# Designing a minibinder for an ECF sigma factor

The target is an RNA polymerase sigma-70 factor of the ECF subfamily, from Mycoplasmatota.

Target sequence: MFDNQKLSKAMNSLKKGNKDAIEVIYDQTNRLVYYQVYQICHDHNLTEDLMQDVYMKVVNRIDSYQDQQSPKAWILMIARNEALNLIKKRQREVIIEDNKISFIQAEEVEQTPLINLAHEVLDEQSFLIVMYCVVENKTRREVAEIFNLSTSGVTFKLNEALTKLRGYLEGGANQ

Starting binder: MSEEFKKEVRKSDENYVEQMEILKEKMKEIEKKIDDSKDDDDKKKDEKKLLQLKIQYLIVKNIYKMNSKLSEVLEDP

Co-folded model of the target and the binder:
């Protein structure tokens, strides 16, 4: 609720030509957008590139955003469309390369193993609780309000998520 | 965490710090070009490039912050 008002104000400021509003829009939405794009692409480098495209399109298409629309839903629509379009393009490229019996072996060493792990093993709510509590230092009360949970509920879910991540880092002991 | 994993996290953090510094320098250069520009078409081109660099910087900064803060919490139970 509270964050939605800040995001809505930033969207309207962007519509009026204040391009600096993109920083607020990014800060309010990037965790969710990254998570959603990653669930489609499962590749940090592709997700990072798509994040660039998404927010450029937010700026370029802001005139089509209407005040009665959810800002998060509108931005996520752009993000999902960009990710799905990239996947369709890569599927065509893979088919072409299979016909030539060659693959571009441009595999790089995983550059963000911890970030990839968090996106792969946590569901959306758990991921966002970790991001808001640990990375953005929101209070338990702030996060509880965002998710309509008790403060003890947030603490439980946070500890459960962190325990899960630690388990995978210790060689996937439960695997 | 394994020592190999910790090394990969530290290298990743160092790479993102370097990227942020490079992006800051590029933004300073473009801002100066915009301030000095007398051609509206060149100014519009440079303003679009500046926006691209600002968004890229936000992305890199966010990834660095996530990687750094998560590694801290997961190392100290």
């Amino acid at each position: 609720m509270f964050d939605n008002q800040k995001l809505s104000k930033a969207m309207n400021s962007l519509k009026k030509g204040n391009k600096d509003a993109i920083e607020v829009i990014y800060d309010q939405t990037n965790r969710l957008v990254y998570y959603q794009v990653y669930q489609i692409c499962h590749d940090h480098n592709l997700t990072e590139d798509l994040m660039q495209d998404v927010y450029m399109k937010v700026v370029n298409r802001i005139d089509s955003y209407q005040d009665q629309q959810s800002p998060k839903a509108w931005i996520l629509m752009i993000a999902r469309n960009e990710a799905l379009n990239l996947i369709k393009k890569r599927q065509r490229e893979v088919i072409i390369e299979d016909n030539k019996i060659s693959f571009i072996q441009a595999e790089e060493v995983e550059q963000t193993p911890l970030i990839n792990l968090a996106h792969e093993v946590l569901d959306e709510q758990s991921f966002l609780i970790v991001m808001y509590c640990v990375v953005e230092n929101k209070t338990r009360r702030e996060v509880a309000e965002i998710f309509n949970l008790s403060t003890s509920g947030v603490t439980f879910k946070l500890n459960e998520a962190l325990t899960k991540l630690r388990g995978y880092l210790e060689g996937g002991a439960n695997q | 965490m394994s020592e190999e994993f910790k090394k990969e996290v530290r290298k990743s953090d160092e790479n993102y710090v370097e990227q942020m510094e490079i992006l800051k320098e590029k933004m300073k250069e473009i801002e100066k070009k915009i301030d000095d520009s007398k051609d509206d078409d060149d100014k519009k081109k440079d303003e679009k490039k500046l926006l691209q660099l600002k968004i890229q910087y936000l992305i890199v900064k966010n990834i660095y912050k996530m990687n750094s803060k998560l590694s801290e919490v997961l190392e100290d139970p």

All structures and outcomes here are computed, not measured, and reflect how a structure prediction model rates each variant's interface.

## L74R

What happens when the binder's Leu74 becomes arginine? The candidate comes out far behind the starting design in the prediction. Leucine nestles among the target's Leu114, Leu162, Leu165, Arg166 and Leu169, while arginine keeps only Leu169. A charge probably suits this greasy patch poorly.

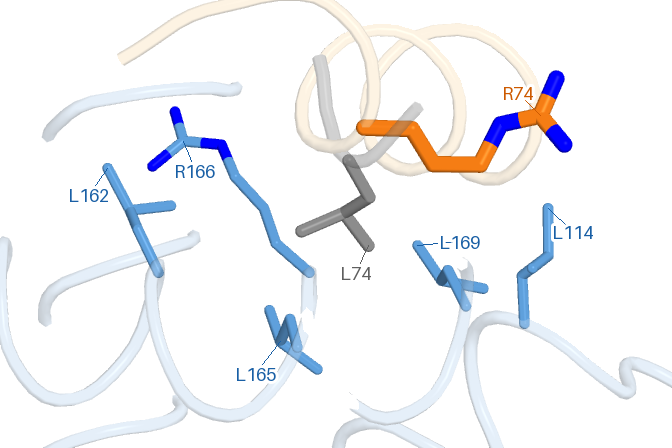
L74R, with the old side chain gray, the new one orange, and the target's Leu114, Leu162, Leu165, Arg166 and Leu169 blue. Each close-up shows one of several predicted models, with close polar atoms joined by dashes; the text follows the consensus of the predictions, so the two can differ.

## S12A

Does the binder's first helix need the hydroxyl of Ser12? Without it, the candidate scores above the start and becomes the best design so far. Serine hydrogen-bonds to the backbone of the target's Gln111, whereas alanine just grazes Glu110 and Thr112. These contacts don't explain the gain, though alanine's preference for helices may contribute.

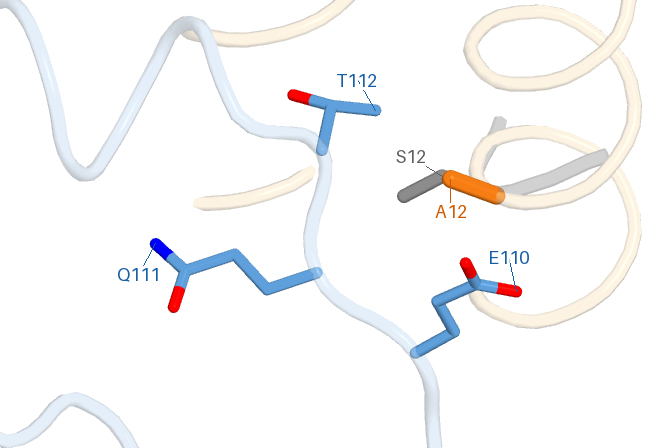
S12A beside the target's Glu110, Gln111 and Thr112.

## K49Y, L51A and N62H

How do three swaps in the second helix fare? They score far below the best design so far. Position 49 makes no lasting contact either way, and Ala51 loses the target's Met56. His62 hydrogen-bonds to the target's Tyr26 but gives up Asn30 and Arg31. No single swap can be blamed.

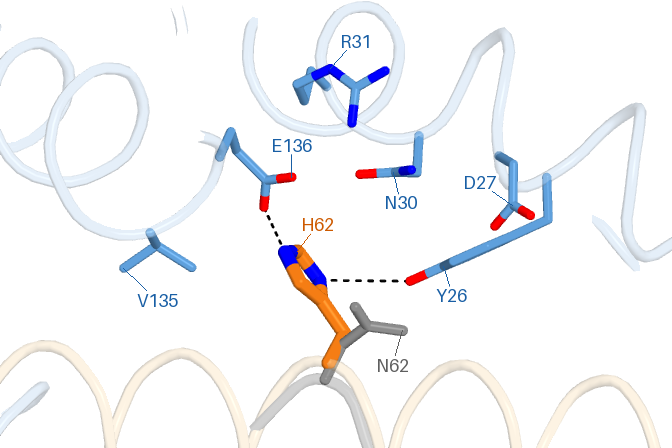
N62H with the target's Tyr26, Asn30 and Arg31.

## F5A

Can alanine stand in for the binder's Phe5? This candidate falls behind in the prediction. The ring lies against the target's Leu114 and Leu169, while alanine only brushes Leu169, presumably leaving nonpolar surface uncovered.

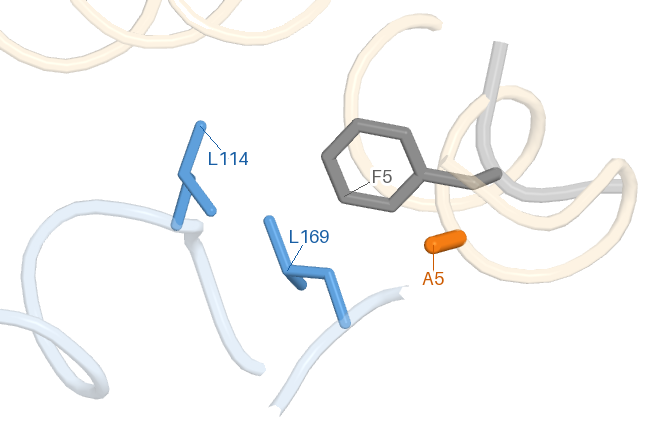
F5A near the target's Leu114 and Leu169.

## Q56R, L70Y and P77I

What if arginine, tyrosine and isoleucine arrive together? The result scores far below the best design so far. Arg56 keeps a backbone hydrogen bond to the target's Gln52, and Ile77 loses proline's contact with Arg166. Tyr70 reaches beyond the target's Leu114 to Ile115, Ala118, Val130, Met131 and Leu165, so touching more residues is no guarantee of improvement.

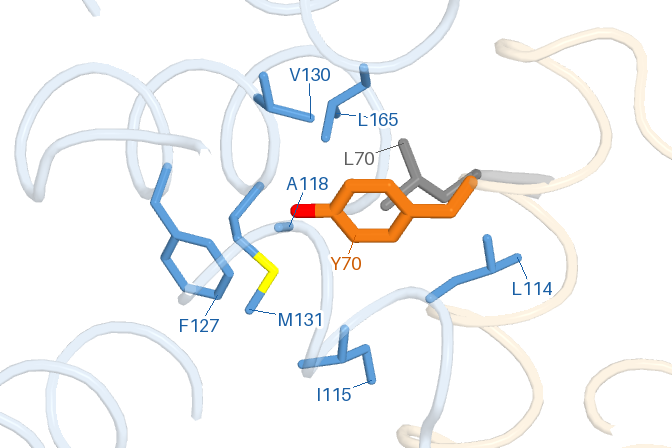
L70Y among the target's Leu114, Ile115, Ala118, Val130, Met131 and Leu165.

## E8M, I22R and K61E

Does rearranging the binder's charges help? The candidate lands far behind in the prediction. Met8 still touches the target's Pro113 and removes a like charge near Glu110, while binder positions 22 and 61 have little or no contact. The unchanged Asn62 loses the target's Asn30 and Arg31, but the cause of the drop is unclear.

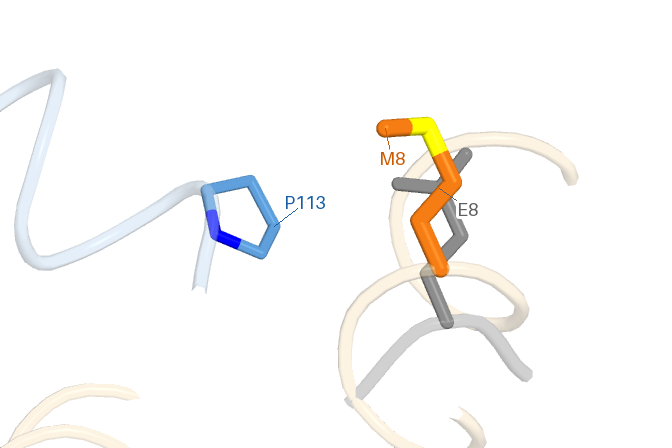
E8M next to the target's Pro113.

## F5E, E8M and Q56M

What about glutamate at position 5, with methionines at 8 and 56? This set scores below the best design so far. Glu5 loses the target's Leu114 and scarcely reaches Leu169, echoing the alanine swap. Met8 trades the target's Pro113 for a glancing touch on Val109, and Met56 loses the hydrogen bond to Gln52.

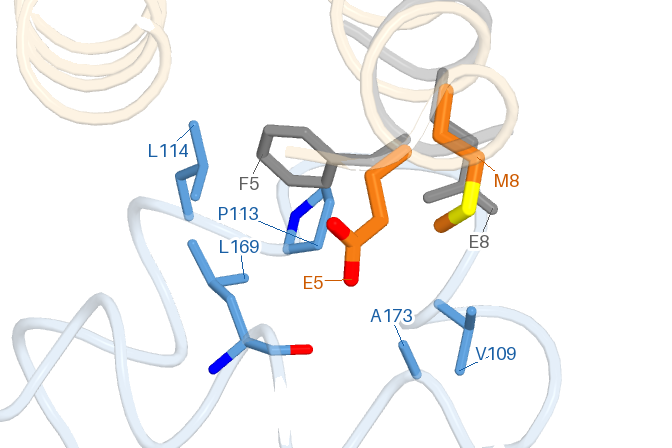
F5E and E8M with the target's Val109, Pro113, Leu114 and Leu169.

## N67S

Can a smaller polar residue replace the binder's Asn67? Serine comes out far behind in the prediction. Asparagine rests against the target's Ile115, while serine seems too short to do more than skim it and Leu114.

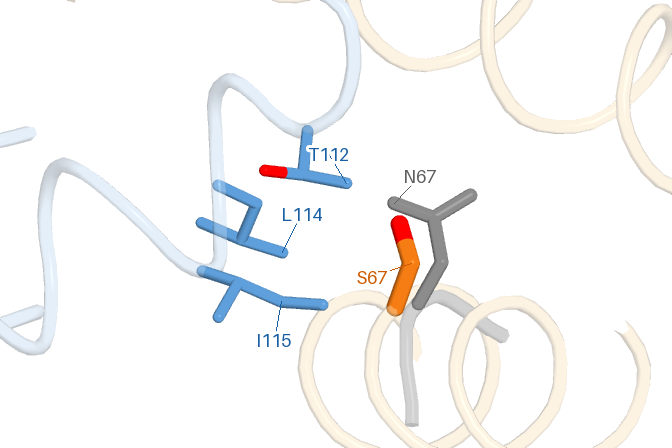
N67S beside the target's Leu114 and Ile115.

## K54M, N62R and I63L

What do these three swaps along the second helix bring? The candidate comes out ahead in the prediction and is now the best design so far, with all three carried forward alongside S12A.

Met54 exchanges a salt bridge to the target's Asp20 for packing against Lys19 and Ile22. Arg62 leaves the target's Tyr26 and Arg31, hydrogen-bonds to Asn30 and forms a salt bridge with Glu136, which its length and positive charge suit. Leu63 keeps the target's Glu48 and shifts from Tyr34 and His44 to Gln111 and Thr112. The credit belongs to the set.

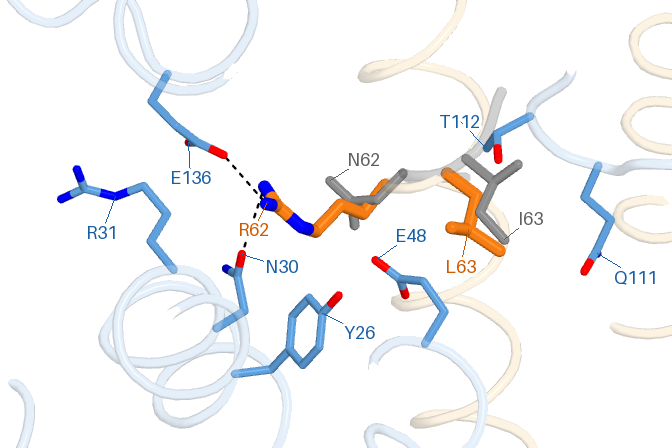
N62R and I63L with the target's Asn30, Glu48, Gln111, Thr112 and Glu136.

## Q52L, I59Q and N67S

How does the updated binder take these swaps? It scores below the best design so far. Leu52 keeps the target's Met56 but loses a hydrogen bond to its Gln52. Gln59 bonds to the backbone of the target's Glu48, abandoning isoleucine's packing against Tyr26, Met51 and Gln52. Ser67 loses the hydrogen bonds that asparagine now makes to the target's backbone.

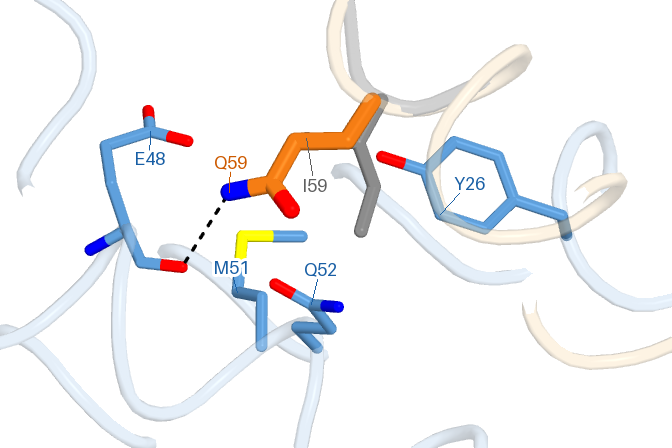
I59Q among the target's Tyr26, Glu48, Met51 and Gln52.

## Q56I, L58I and L70I

Are three isoleucines tolerated? Together they finish far behind in the prediction. Ile56 loses the hydrogen bond to the target's Gln52, while Ile58 and Ile70 keep their partners and add Ile22 and Val135, respectively. Isoleucine branches close to the backbone, which may suit this helix less well.

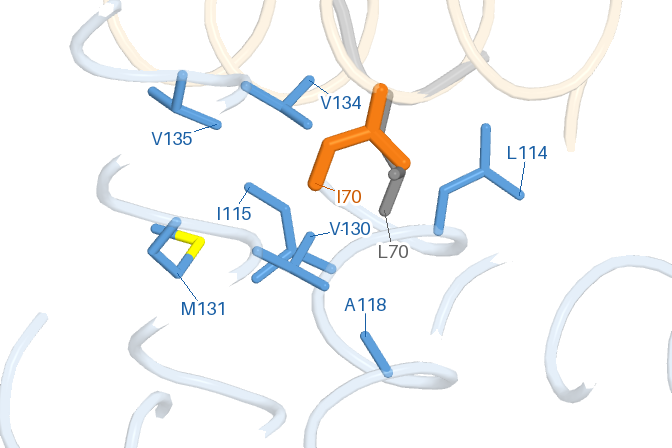
L70I with the target's Leu114, Ile115 and Val135.

## M66N

Could the binder's Met66 be polar instead? Asparagine scores below methionine. The long, flexible side chain spans the target's Tyr34, Ile115 and Val135, but the short amide retains only Val135. Reach and nonpolar character both plausibly matter.

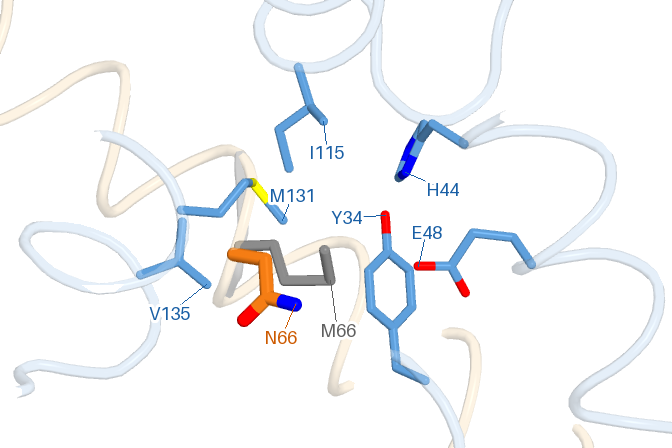
M66N near the target's Tyr34, Ile115 and Val135.

## Q19M, L63N and L74W

What follows from changing both helices this way? The candidate trails the best design so far in the prediction. Met19 touches the target's Gln111 without glutamine's hydrogen bond, while Asn63 adds bonds to Glu48 and Gln111. Trp74 gains the target's Leu114 and Leu117 but, like arginine earlier, loses Leu162 and the backbone bond to Arg166.

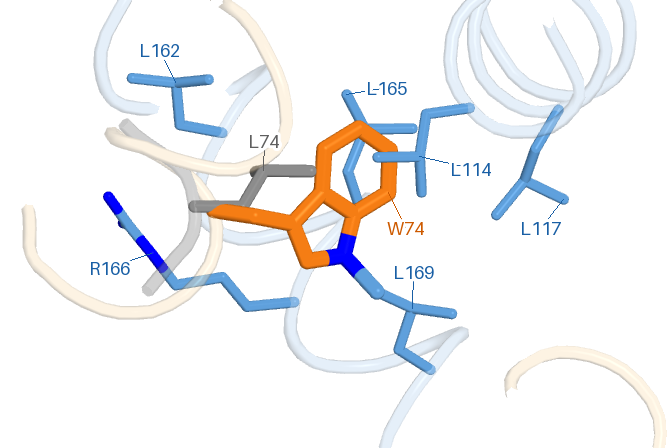
L74W among the target's Leu114, Leu117, Leu162, Leu165, Arg166 and Leu169.

## N67S

Does serine alone fare differently in the updated binder? Again it scores below asparagine, though less sharply. Asn67 sits against the target's Thr112, Pro113 and Leu114 and hydrogen-bonds to the backbone of Leu114 and Ile115. Serine merely brushes Leu114, again suggesting too little reach.

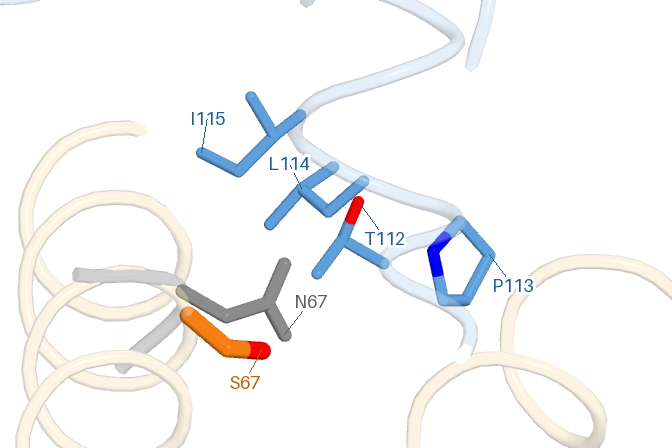
N67S with the target's Thr112, Pro113, Leu114 and Ile115.

## D39S

Does the binder's loop residue Asp39 matter? Serine comes out about level in the prediction and is not adopted. Neither side chain has a lasting contact with the target, which fits the result.

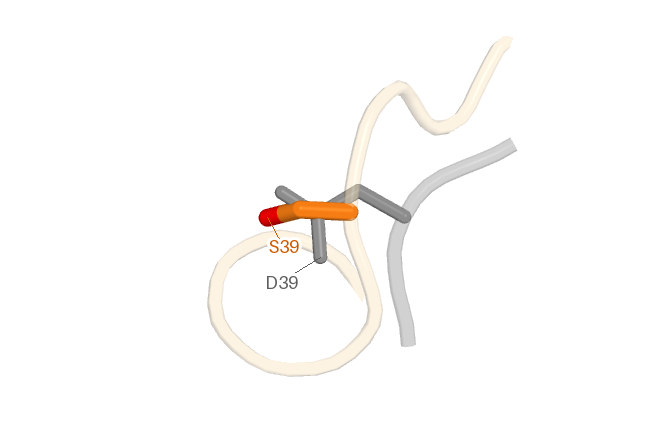
D39S, with no target residue close enough to draw.

## K48L, I55Y and K69N

What if three contact residues of the second helix change at once? The candidate scores far below the best design so far, and the model cannot place it reliably. Beforehand, Lys48 hydrogen-bonds to the target's Asn60, Lys69 bonds to the backbone of Val135, and Ile55 fits among Ile22, Gln52, Tyr55 and Met56. Tyrosine may overfill that site, but this is conjecture.

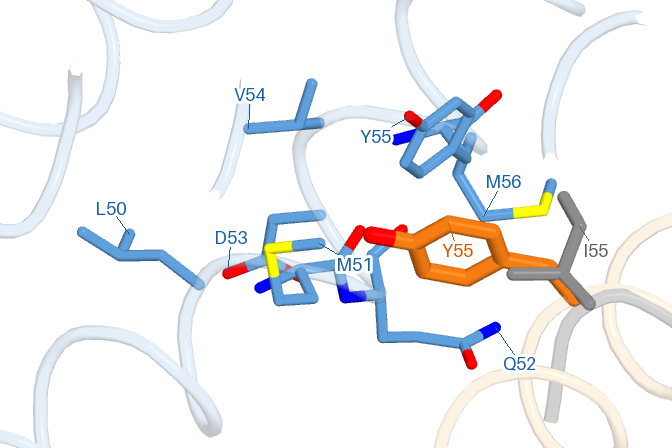
I55Y laid onto the earlier design's pose, near the target's Gln52, Tyr55 and Met56.

## E8K, R62Q and L70I

How does a charge reversal do alongside glutamine and isoleucine? The trio comes out far behind in the prediction. Lys8 removes the like charge near the target's Glu110 but forms no salt bridge. Gln62 loses the hydrogen bond to the target's Asn30 and the salt bridge to Glu136, and Ile70 trades Ile115 for Val130 and Val135. Any of them could contribute.

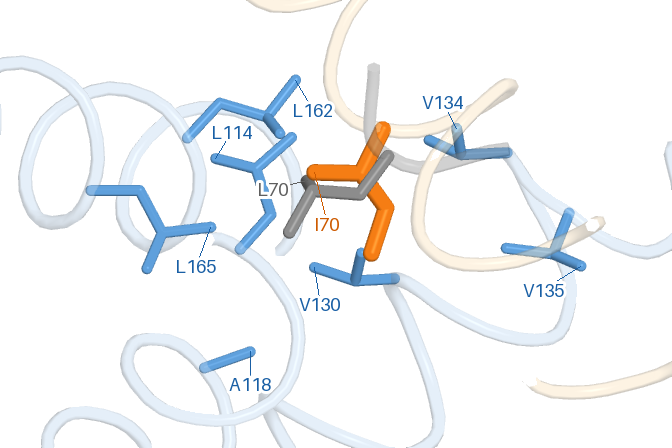
L70I with the target's Leu114, Val130 and Val135.

## L51A

Does the binder need Leu51's bulk? Alanine scores about the same and is not kept. It retains the target's Lys19 while losing Ile22 and Val59, so those contacts appear dispensable. The earlier drop with K49Y and N62H may therefore owe more to those swaps, although the background differed.

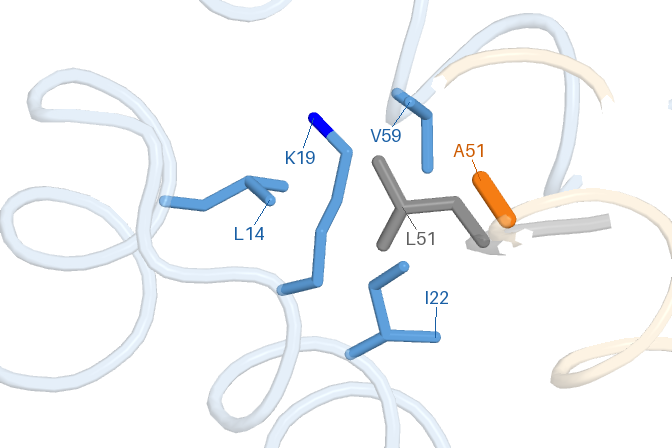
L51A near the target's Lys19, Ile22 and Val59.

## What this target wants

The best design overall carries S12A, K54M, N62R and I63L. It scores far above the start, with a confidently predicted interface.

Final binder: MSEEFKKEVRKADENYVEQMEILKEKMKEIEKKIDDSKDDDDKKKDEKKLLQLMIQYLIVKRLYKMNSKLSEVLEDP

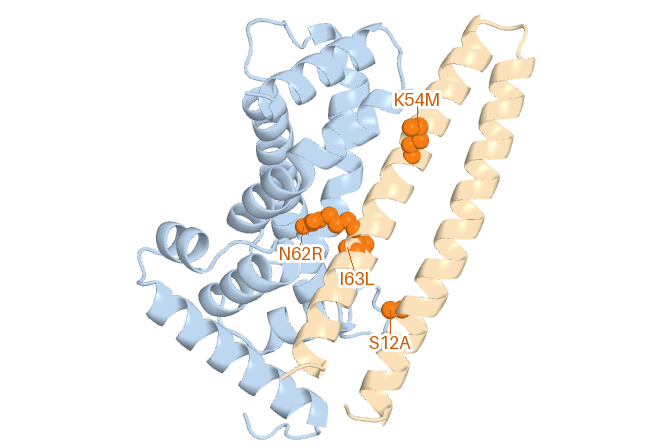
The final complex, with the target pale blue, the binder pale orange and side chains that differ from the start as orange spheres.

The predictions favor nonpolar binder side chains against the target's leucine-rich surface: Phe5 by Leu114 and Leu169, Leu74 by Leu162, Leu165 and Leu169, and Met66 reaching Tyr34, Ile115 and Val135. They also favor Asn67, whose amide reaches the target's backbone, and a small alanine at binder position 12. Single swaps support each choice.

Evidence from combined swaps is less direct. It favors Met54, Arg62 and Leu63 as a set, with the arginine pairing with the target's Glu136, and suggests keeping the binder's Ile55, Ile59 and Leu70 in their largely nonpolar sites. Binder positions 39 and 51 appear tolerant.

The predictions argue against shrinking the binder's Phe5, Met66 or Asn67, putting arginine at position 74, or assuming that a bulkier side chain with extra contacts makes a better design.